# Reshaping a minibinder against a Rhizobium DUF86 protein

The starting design was a helical minibinder of 81 residues, set against a DUF86 domain-containing protein from an unclassified Rhizobium. All complexes described here were modelled, so their structures and binding outcomes are predictions, not measurements.

Target sequence: MSASKAPLLRLRHIRDELDWILPTFHDVSFESFAADIVQIRAAERGLLIISEAAKALPIDMLDSYPQIEWHAVRSIGNLLRHEYERVEPRTLWRTVTVSLPRLSVVIDKMLADQAG

Starting binder: DEEEEEEAEELLEKLREKHEELKEKIESGEADDESSRSLLGALSFIIDEFPKFSREEKKEIKSNLEQSPEALQIFFFFFAR

Predicted complex (target, then binder):
């Protein structure tokens, strides 16, 4: 049985995380972010969930969207679990304010492609 | 200025050294996992796009390379210019 990993479900999981991450960090300055442990933990948790969902996506699907470095997305969760205290707040902030908005555009395209 | 350009060249050399070191470990099987391959891709991308990064971005790359190279996977993988 090859259907144990439903791509649409995993894409929806990523979309769900992006739906709260993007507005949460919209227009948040680095200084505000770095001073707020709750925001730092939220960013880490959101990235962990996105990474886990991306690991369940078929590689041949991901190959069709090369504007995203999927190996990196799939590997971020492991880094955050093992070395989260060594990841600089500026790196997290840039990821959620710059990188994830671009991922969101691609996820929307992937969802549309699955629906059609 | 010349001091900034020299620092950038030193950083680029360190990135290339790290890239070669990691590539060899992957090829020998010593570090053959998805995280190591992801970092290798990130280093390749950062090296290839190096002139496009701002001064602040280069400082951040340098800090991550010195403190936690694996963190380079996080902030450049998706969207280097």
């Amino acid at each position: 049985m090859s259907a144990s990993k439903a791509p649409l479900l995993r894409l929806r999981h990523i979309r769900d995380e992006l739906d709260w991450i993007l507005p949460t960090f919209h227009d948040v300055s680095f200084e505000s972010f770095a001073a707020d442990i709750v925001q730092i933990r939220a960013a880490e948790r959101g990235l962990l969930i996105i990474s886990e969902a991306a690991k369940a996506l078929p590689i041949d699907m991901l190959d069709s969207y090369p504007q995203i470095e999927w190996h990196a997305v799939r590997s971020i969760g492991n880094l955050l679990r093992h070395e989260y205290e060594r990841v600089e707040p500026r790196t997290l902030w840039r990821t959620v304010t710059v990188s994830l908005p671009r991922l969101s555009v691609v996820i929307d395209k992937m969802l549309a492609d699955q629906a059609g | 200025d010349e001091e900034e350009e020299e620092e950038a060249e030193e950083l680029l050399e360190k990135l290339r050294e790290k890239h070669e070191e990691l590539k060899e470990k992957i090829e020998s099987g010593e570090a053959d996992d998805e995280s190591s391959r992801s970092l290798l891709g990130a280093l390749s991308f950062i090296i290839d796009e190096f002139p496009k990064f701002s001064r602040e971005e280069k400082k951040e790359i340098k800090s991550n390379l010195e403190q936690s190279p694996e963190a380079l996977q996080i902030f450049f993988f998706f969207f280097a210019r």

Binder helix 4 supplied the hydrophobic centre, with I74 nestled among target I76, L79, V87, T91 and T95, and F75, F77 and F78 alongside. On one flank, E34 of binder helix 2 formed a salt bridge with target R74. On the other, E57 and E60 of binder helix 3 paired with target R94.

Each mutant was built from and compared with the reference, the best design up to that point. Its replacements were carried forward only if it came out ahead. Residues below belong to the binder unless marked as the target's.

## 1. E60K and F79I

With E60K and F79I, the mutant came out behind in the prediction and could not be placed reliably. E60 had hydrogen-bonded to target T91 and paired with target R94, whereas F79 had no stable partner. A lysine facing target R90 and R94 was plausibly repelled, though neither replacement was tested alone.

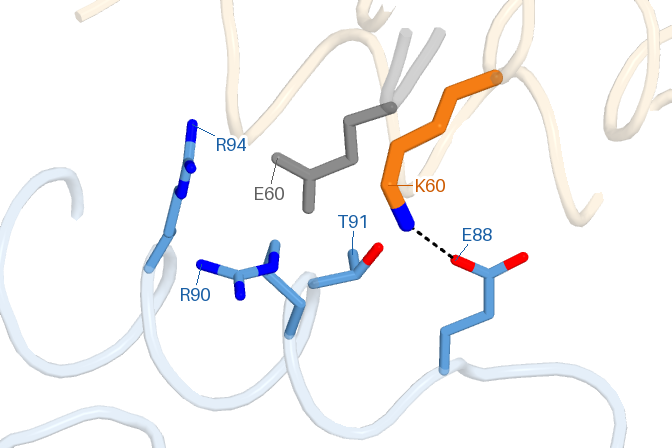
E60K beside target E88, R90, T91 and R94, with the old side chain gray, the new one orange and target residues blue. Dashes in these pictures mark polar contacts in a single prediction; only those that persist from model to model count as bonds in the text.

## 2. E70Q

E70Q left the prediction essentially unchanged. The glutamate on helix 4 had rested against target L79, while the similarly sized, neutral glutamine only grazed target L79 and E85. F75 also lost contact with target R94. Removing the charge brought no evident benefit, and E70 stayed.

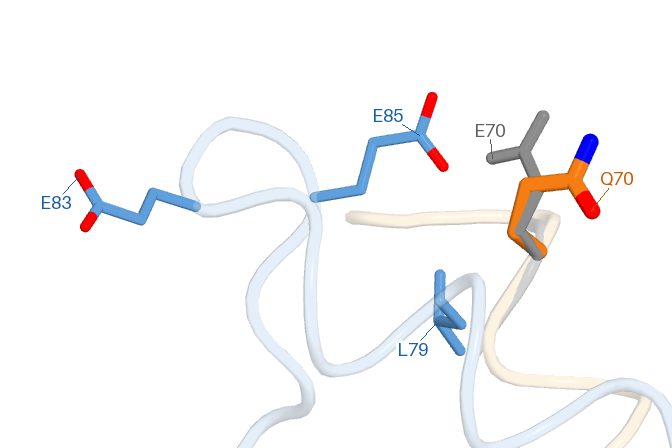
E70Q near target L79, E83 and E85.

## 3. E34Y and S38Q

The modelled interface deteriorated with E34Y and S38Q, and the binder's position became uncertain. Tyrosine could not reproduce the salt bridge from E34 to target R74. Glutamine may also have been too long for the spot where S38 met target H71 and hydrogen-bonded to the backbone of target A72.

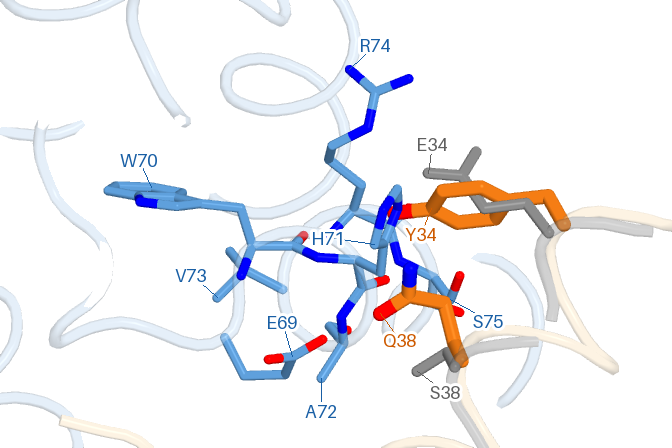
E34Y and S38Q laid onto the earlier pose, near target H71, A72 and R74.

## 4. Q67K and F78I

The mutant carrying Q67K and F78I came out ahead in the prediction and became the reference. Q67 on helix 3 had lacked a lasting partner, but lysine formed a salt bridge with target E88. F78 had leaned on target I68 and S99; the smaller isoleucine instead met target T91, R94 and T95, its backbone hydrogen-bonding to target R102. The charge pair, the reseated helix 4 or both could have helped.

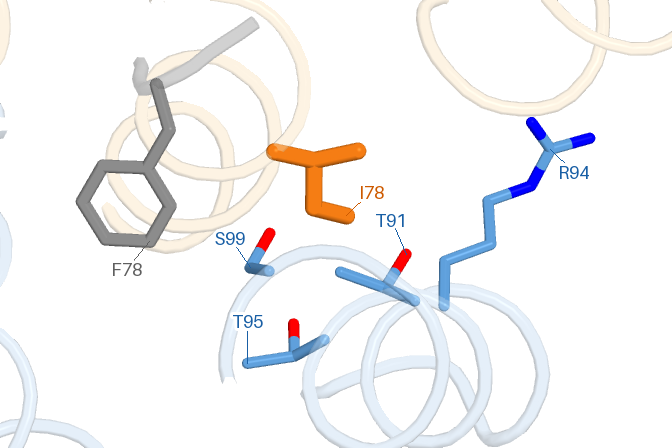
F78I among target T91, R94, T95 and S99, with the old binder laid onto the new pose.

## 5. R81N

R81N put the design far behind in the prediction, with no dependable placement. The terminal arginine had sat near target R102, so removing its charge might have been expected to ease repulsion. The contacts did not explain the loss.

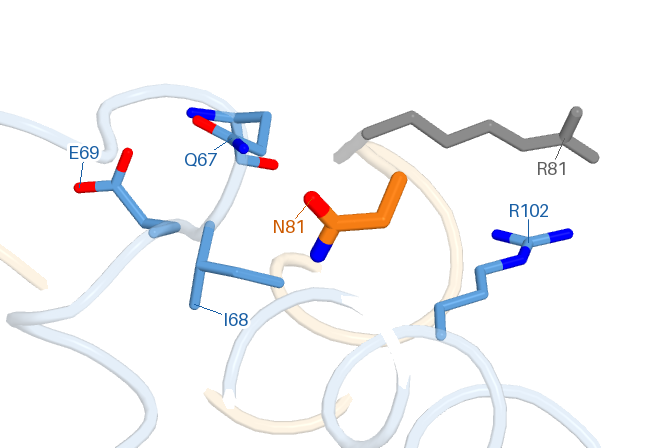
R81N near target Q67, I68, E69 and R102.

## 6. G41K and A71H

Together, G41K and A71H improved the modelled interface, and both were kept. On helix 2, lysine reached target E69 to form a salt bridge where glycine had made no consistent contact. A71 had only brushed target L79 and V87; the larger histidine settled against both and hydrogen-bonded to the backbone of target E85. Both replacements appeared to engage underused surface, although their contributions could not be separated.

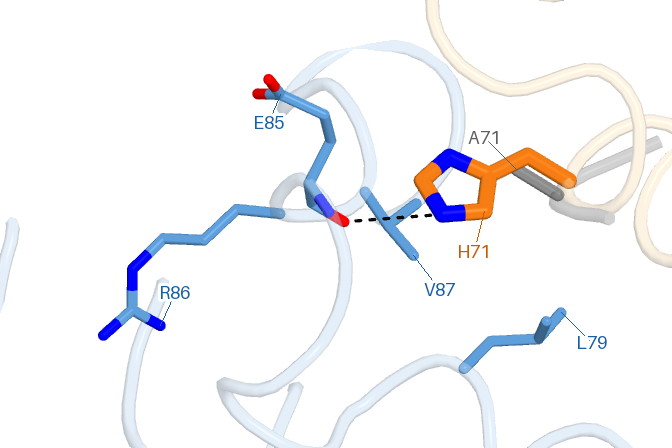
A71H beside target L79, E85, R86 and V87.

## 7. I74L

I74L came out ahead in the prediction and entered the reference. Leucine retained contact with target I76, V87 and T91 but let go of target L79, while E56 gained a salt bridge with target R90. Because leucine and isoleucine differ in branching rather than size, the benefit probably came from shape and a subtle resettling of the binder.

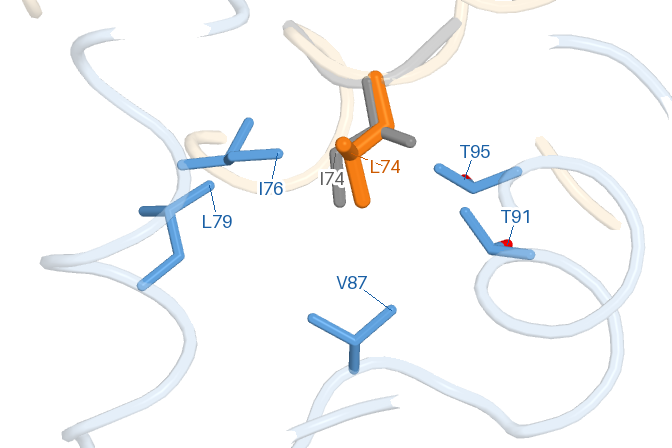
I74L among target I76, L79, V87, T91 and T95.

## 8. E34R and I78Y

Combining E34R with I78Y made the modelled interface deteriorate sharply, leaving no trustworthy arrangement of the complex. E34R put a positive charge where glutamate had engaged target H71 and R74. I78Y brought a bulky ring back to where isoleucine had fitted against target R94 and T95. Repulsion and crowding were both plausible causes.

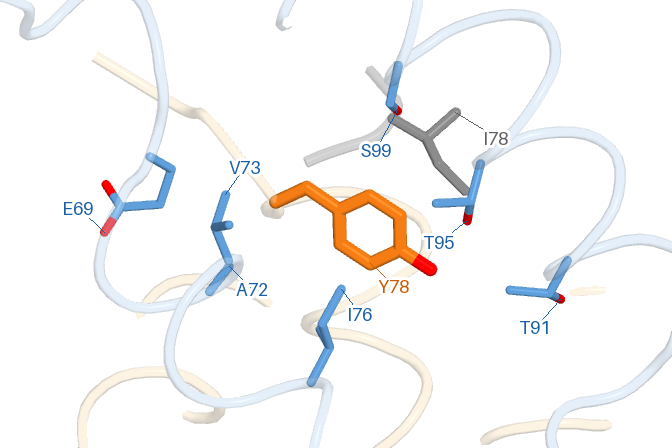
I78Y laid onto the earlier pose, near target V73, I76, T95 and S99.

## 9. R81N

On the updated reference, R81N came out behind in the prediction. Arginine had held no regular contact here, whereas asparagine met target I68 and hydrogen-bonded to the backbone of target E69. However, E56 and E60 both lost their hold on target R90, which may have outweighed the gains.

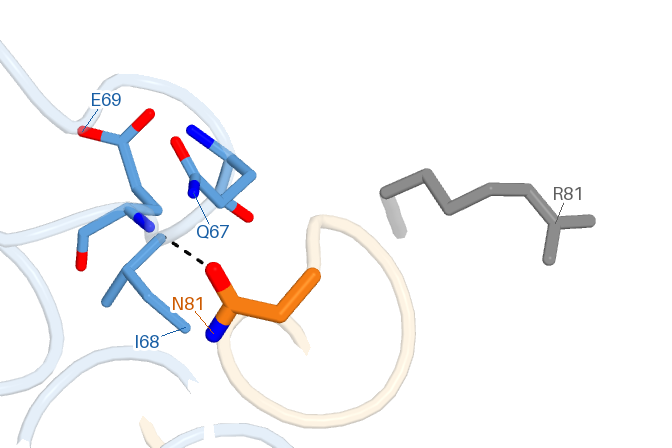
R81N beside target Q67, I68 and E69.

## 10. S35H, E60F and F77L

The combination of S35H, E60F and F77L fell far behind in the prediction, and no convincing binding position emerged. S35 had only skimmed target S75, while F77 had lain among target V73, T95, S99 and L100. Phenylalanine at 60 could not supply glutamate's salt bridge to target R94 or its hydrogen bonds to target T91, making it a reasonable suspect.

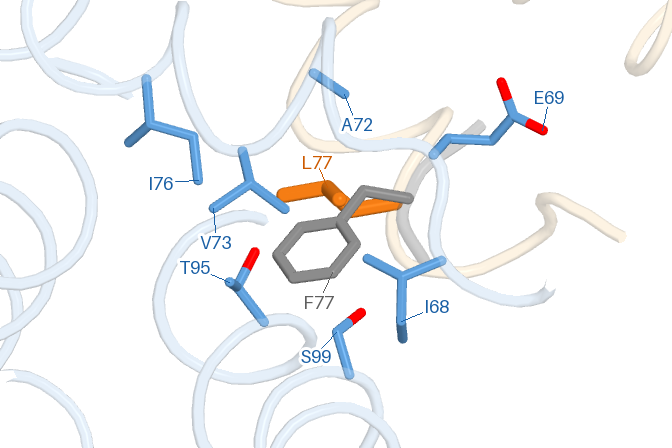
F77L near target V73, I76, T95 and S99.

## 11. S35Q and F77L

With S35Q and F77L, the modelled interface improved, giving a new reference. The longer Q35 lay against target S75 and hydrogen-bonded to target N78. L77 fitted a hydrophobic patch of target A72, V73 and I76, with backbone hydrogen bonds to target S99 and R102. Leucine was therefore acceptable here, suggesting that the previous mutant had suffered from E60F or S35H.

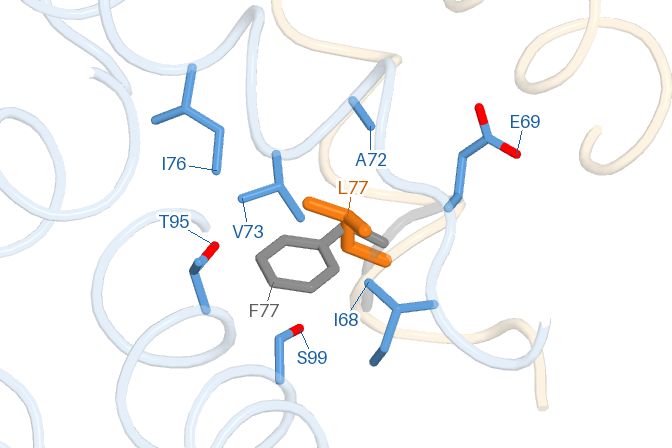
F77L beside target A72, V73, I76 and S99.

## 12. E70Q and R81N

Pairing E70Q with R81N caused a large deterioration in the modelled interface. Q70 stayed against target L79 and removed a negative charge near target E85. Position 81 exchanged a faint contact with target Q67 for one with target R102, but the backbones of L77 and A80 lost their hydrogen bonds to that arginine. The earlier single replacements made R81N the likelier cause.

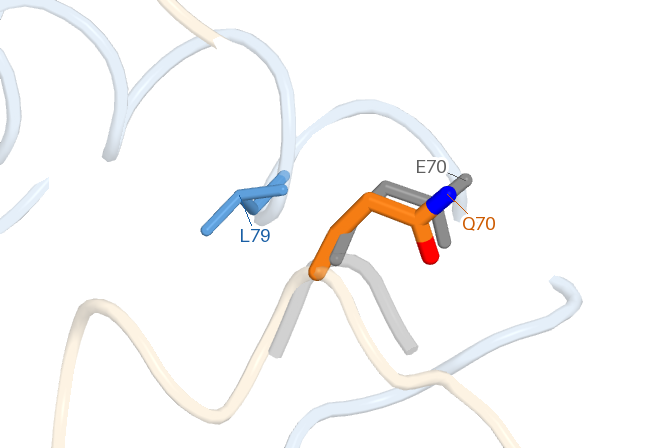
E70Q next to target L79.

## 13. E60R, K67S and F75L

The mutant with E60R, K67S and F75L finished far behind in the prediction. R60 faced target R94 with a like charge, ending the salt bridges to target R90 and R94, and S67 gave up the bridge to target E88. Position 75 made only light contacts before and after. The binder shifted and Q35 lost its partners, consistent with helix 3's charge pairs helping to hold it in place.

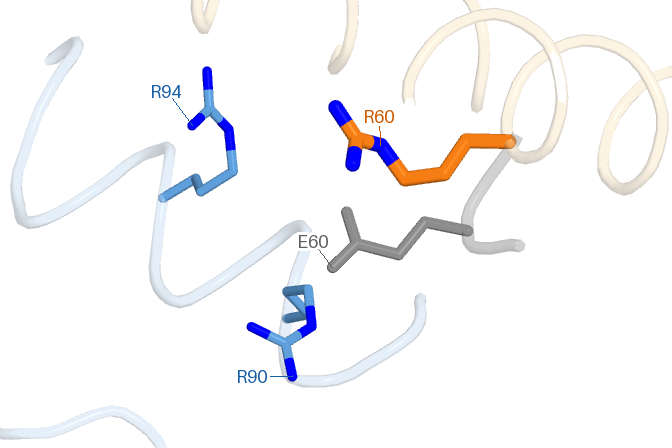
E60R facing target R90 and R94.

## 14. H71L, F75W and F76W

The modelled interface deteriorated greatly under H71L, F75W and F76W. L71 touched target R86 and V87 but lacked histidine's hydrogen bond to the backbone of target E85. The larger rings added little: W75 found no stable partner, and W76 met target E69 just as phenylalanine had. Q35 also lost its bond to target N78, suggesting a wider disturbance.

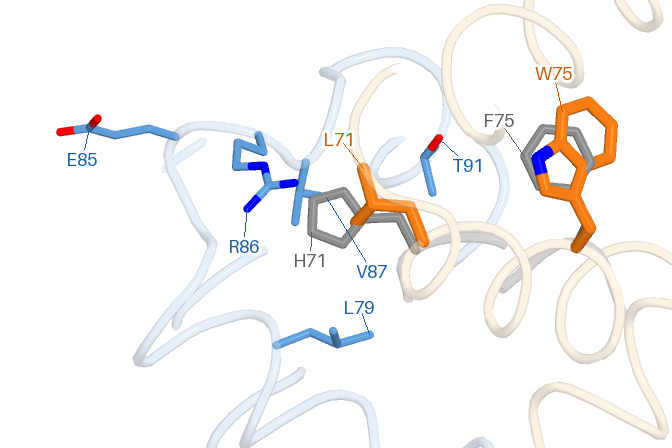
H71L and F75W near target L79, E85, R86, V87 and T91.

## 15. S63A

S63A came out behind in the prediction. Alanine still touched target E88, but without serine's hydroxyl it could not keep the hydrogen bond. E60 also traded its salt bridge with target R90 for hydrogen bonds to target T91. The small polar contact on helix 3 seemed worth preserving.

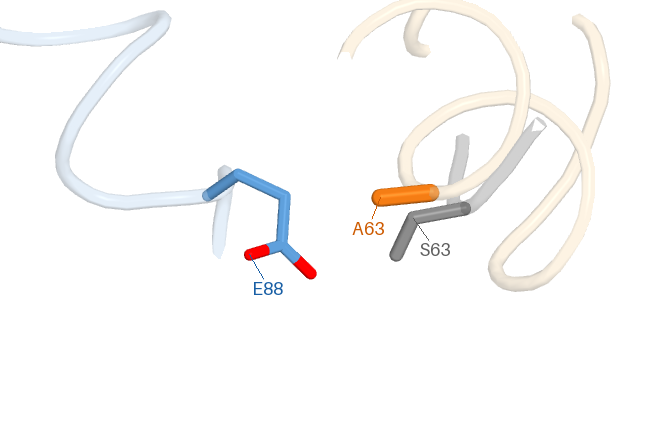
S63A next to target E88.

## 16. E34L and E70R

Introducing E34L and E70R sent the design far behind in the prediction. R70 turned a like-charge encounter with target E85 into a salt bridge. L34, however, only grazed target H71 and R74, forfeiting a hydrogen bond and a salt bridge, and neighbouring Q35 and S38 lost contacts too. Loosening helix 2 probably cost more than the new pair returned.

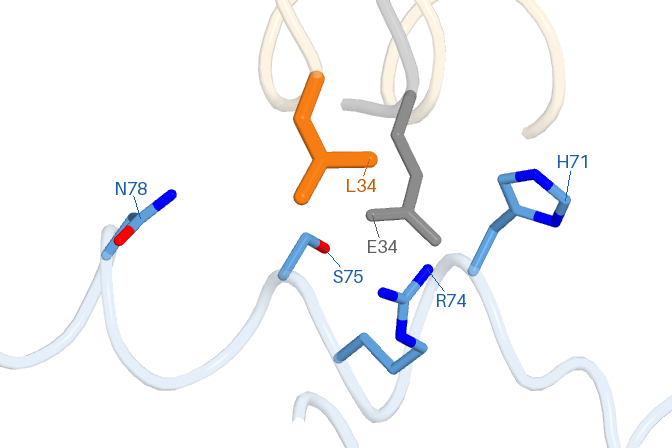
E34L beside target H71, R74, S75 and N78.

## 17. R81N

Applied alone to this reference, R81N made the modelled interface deteriorate severely. Both side chains made glancing contact with target Q67, and asparagine also brushed target R102. Far away, E34 and Q35 lost contacts with target H71, R74 and S75. Nothing local accounted for so large an effect.

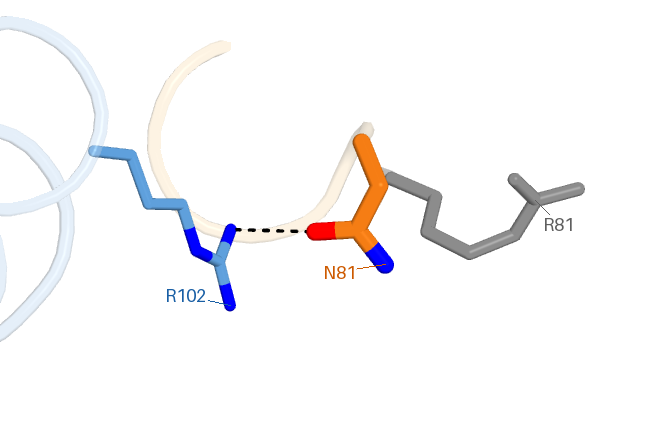
R81N near target R102.

## 18. R37F, Q73L and F75I

R37F, Q73L and F75I moved the design ahead in the prediction and were all retained. Position 37 remained without a stable partner, L73 lightly touched target A72, S75 and I76, and I75 skimmed target T91 as phenylalanine had. The benefit may have been indirect: on helix 3, E57 gained a salt bridge to target R94, and E60 and N64 gained contacts with target T91, although E60 lost its bridge to target R90.

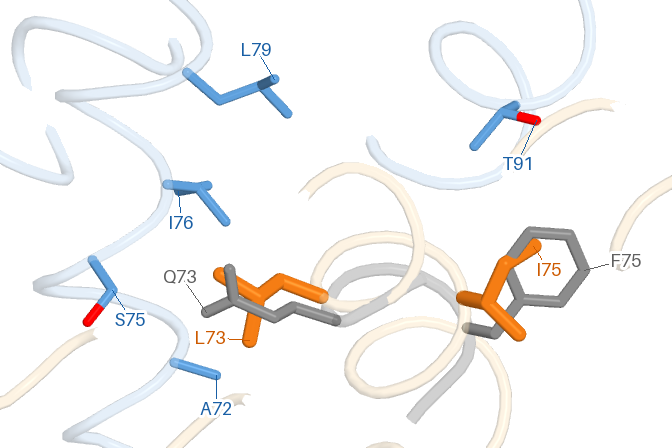
Q73L and F75I near target A72, S75, I76, L79 and T91.

## 19. S63D and R81K

With S63D and R81K, the prediction stayed about level, so neither was adopted. D63 replaced the hydrogen bond to target E88 with a contact between like charges, while K81 rested on target Q67 where arginine had sat near target R102. Opposing effects may have cancelled. Unlike asparagine, lysine preserved a long, positive side chain, perhaps explaining why it was tolerated.

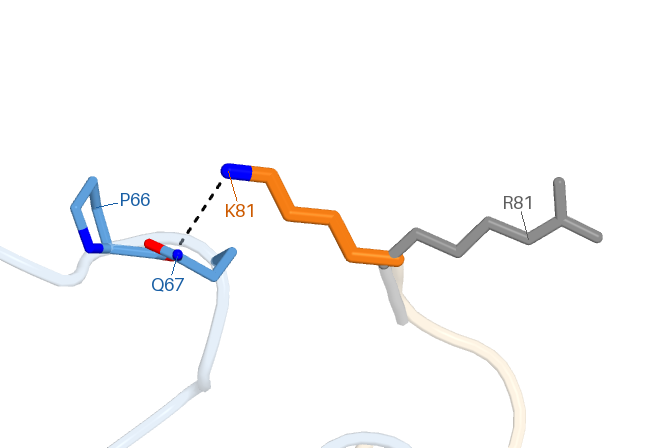
R81K beside target P66 and Q67.

## The resulting design and its lessons

Mutant 18 was the best overall, far ahead of the start in the prediction and with a confidently modelled interface. It carried S35Q, R37F, G41K, Q67K, A71H, Q73L, I74L, F75I, F77L and F78I.

Final binder: DEEEEEEAEELLEKLREKHEELKEKIESGEADDEQSFSLLKALSFIIDEFPKFSREEKKEIKSNLEKSPEHLLLIFLIFAR

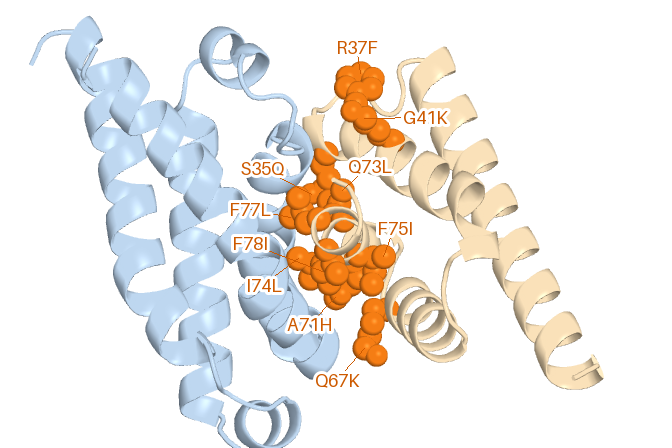
The whole final complex, with the target pale blue, the binder pale orange and side chains that differ from the start as orange spheres.

The predictions favored an aliphatic centre on helix 4, with L74, L77 and I78 covering target A72, V73, I76, L79, T91 and T95. Of these, only the leucine at 74 was shown to help on its own. Binder H71 combined packing with hydrogen bonding at the edge, and the backbone at the helix's end bonded to target S99 and R102.

Around that centre, they favored complementary charges: acidic E34 against target R74, acidic E57 and E60 against target R94, and basic K41 and K67 against target E69 and E88, respectively. Polar Q35, S38, S63 and N64 supplied hydrogen bonds.

The modelled outcomes argued against giving up the glutamates at 34 and 60, or adding larger aromatic rings at 75, 76 and 78, though those changes were only tested in combinations. Single replacements argued against alanine at 63 and asparagine at 81, where a long, basic side chain appeared preferable despite making little direct contact.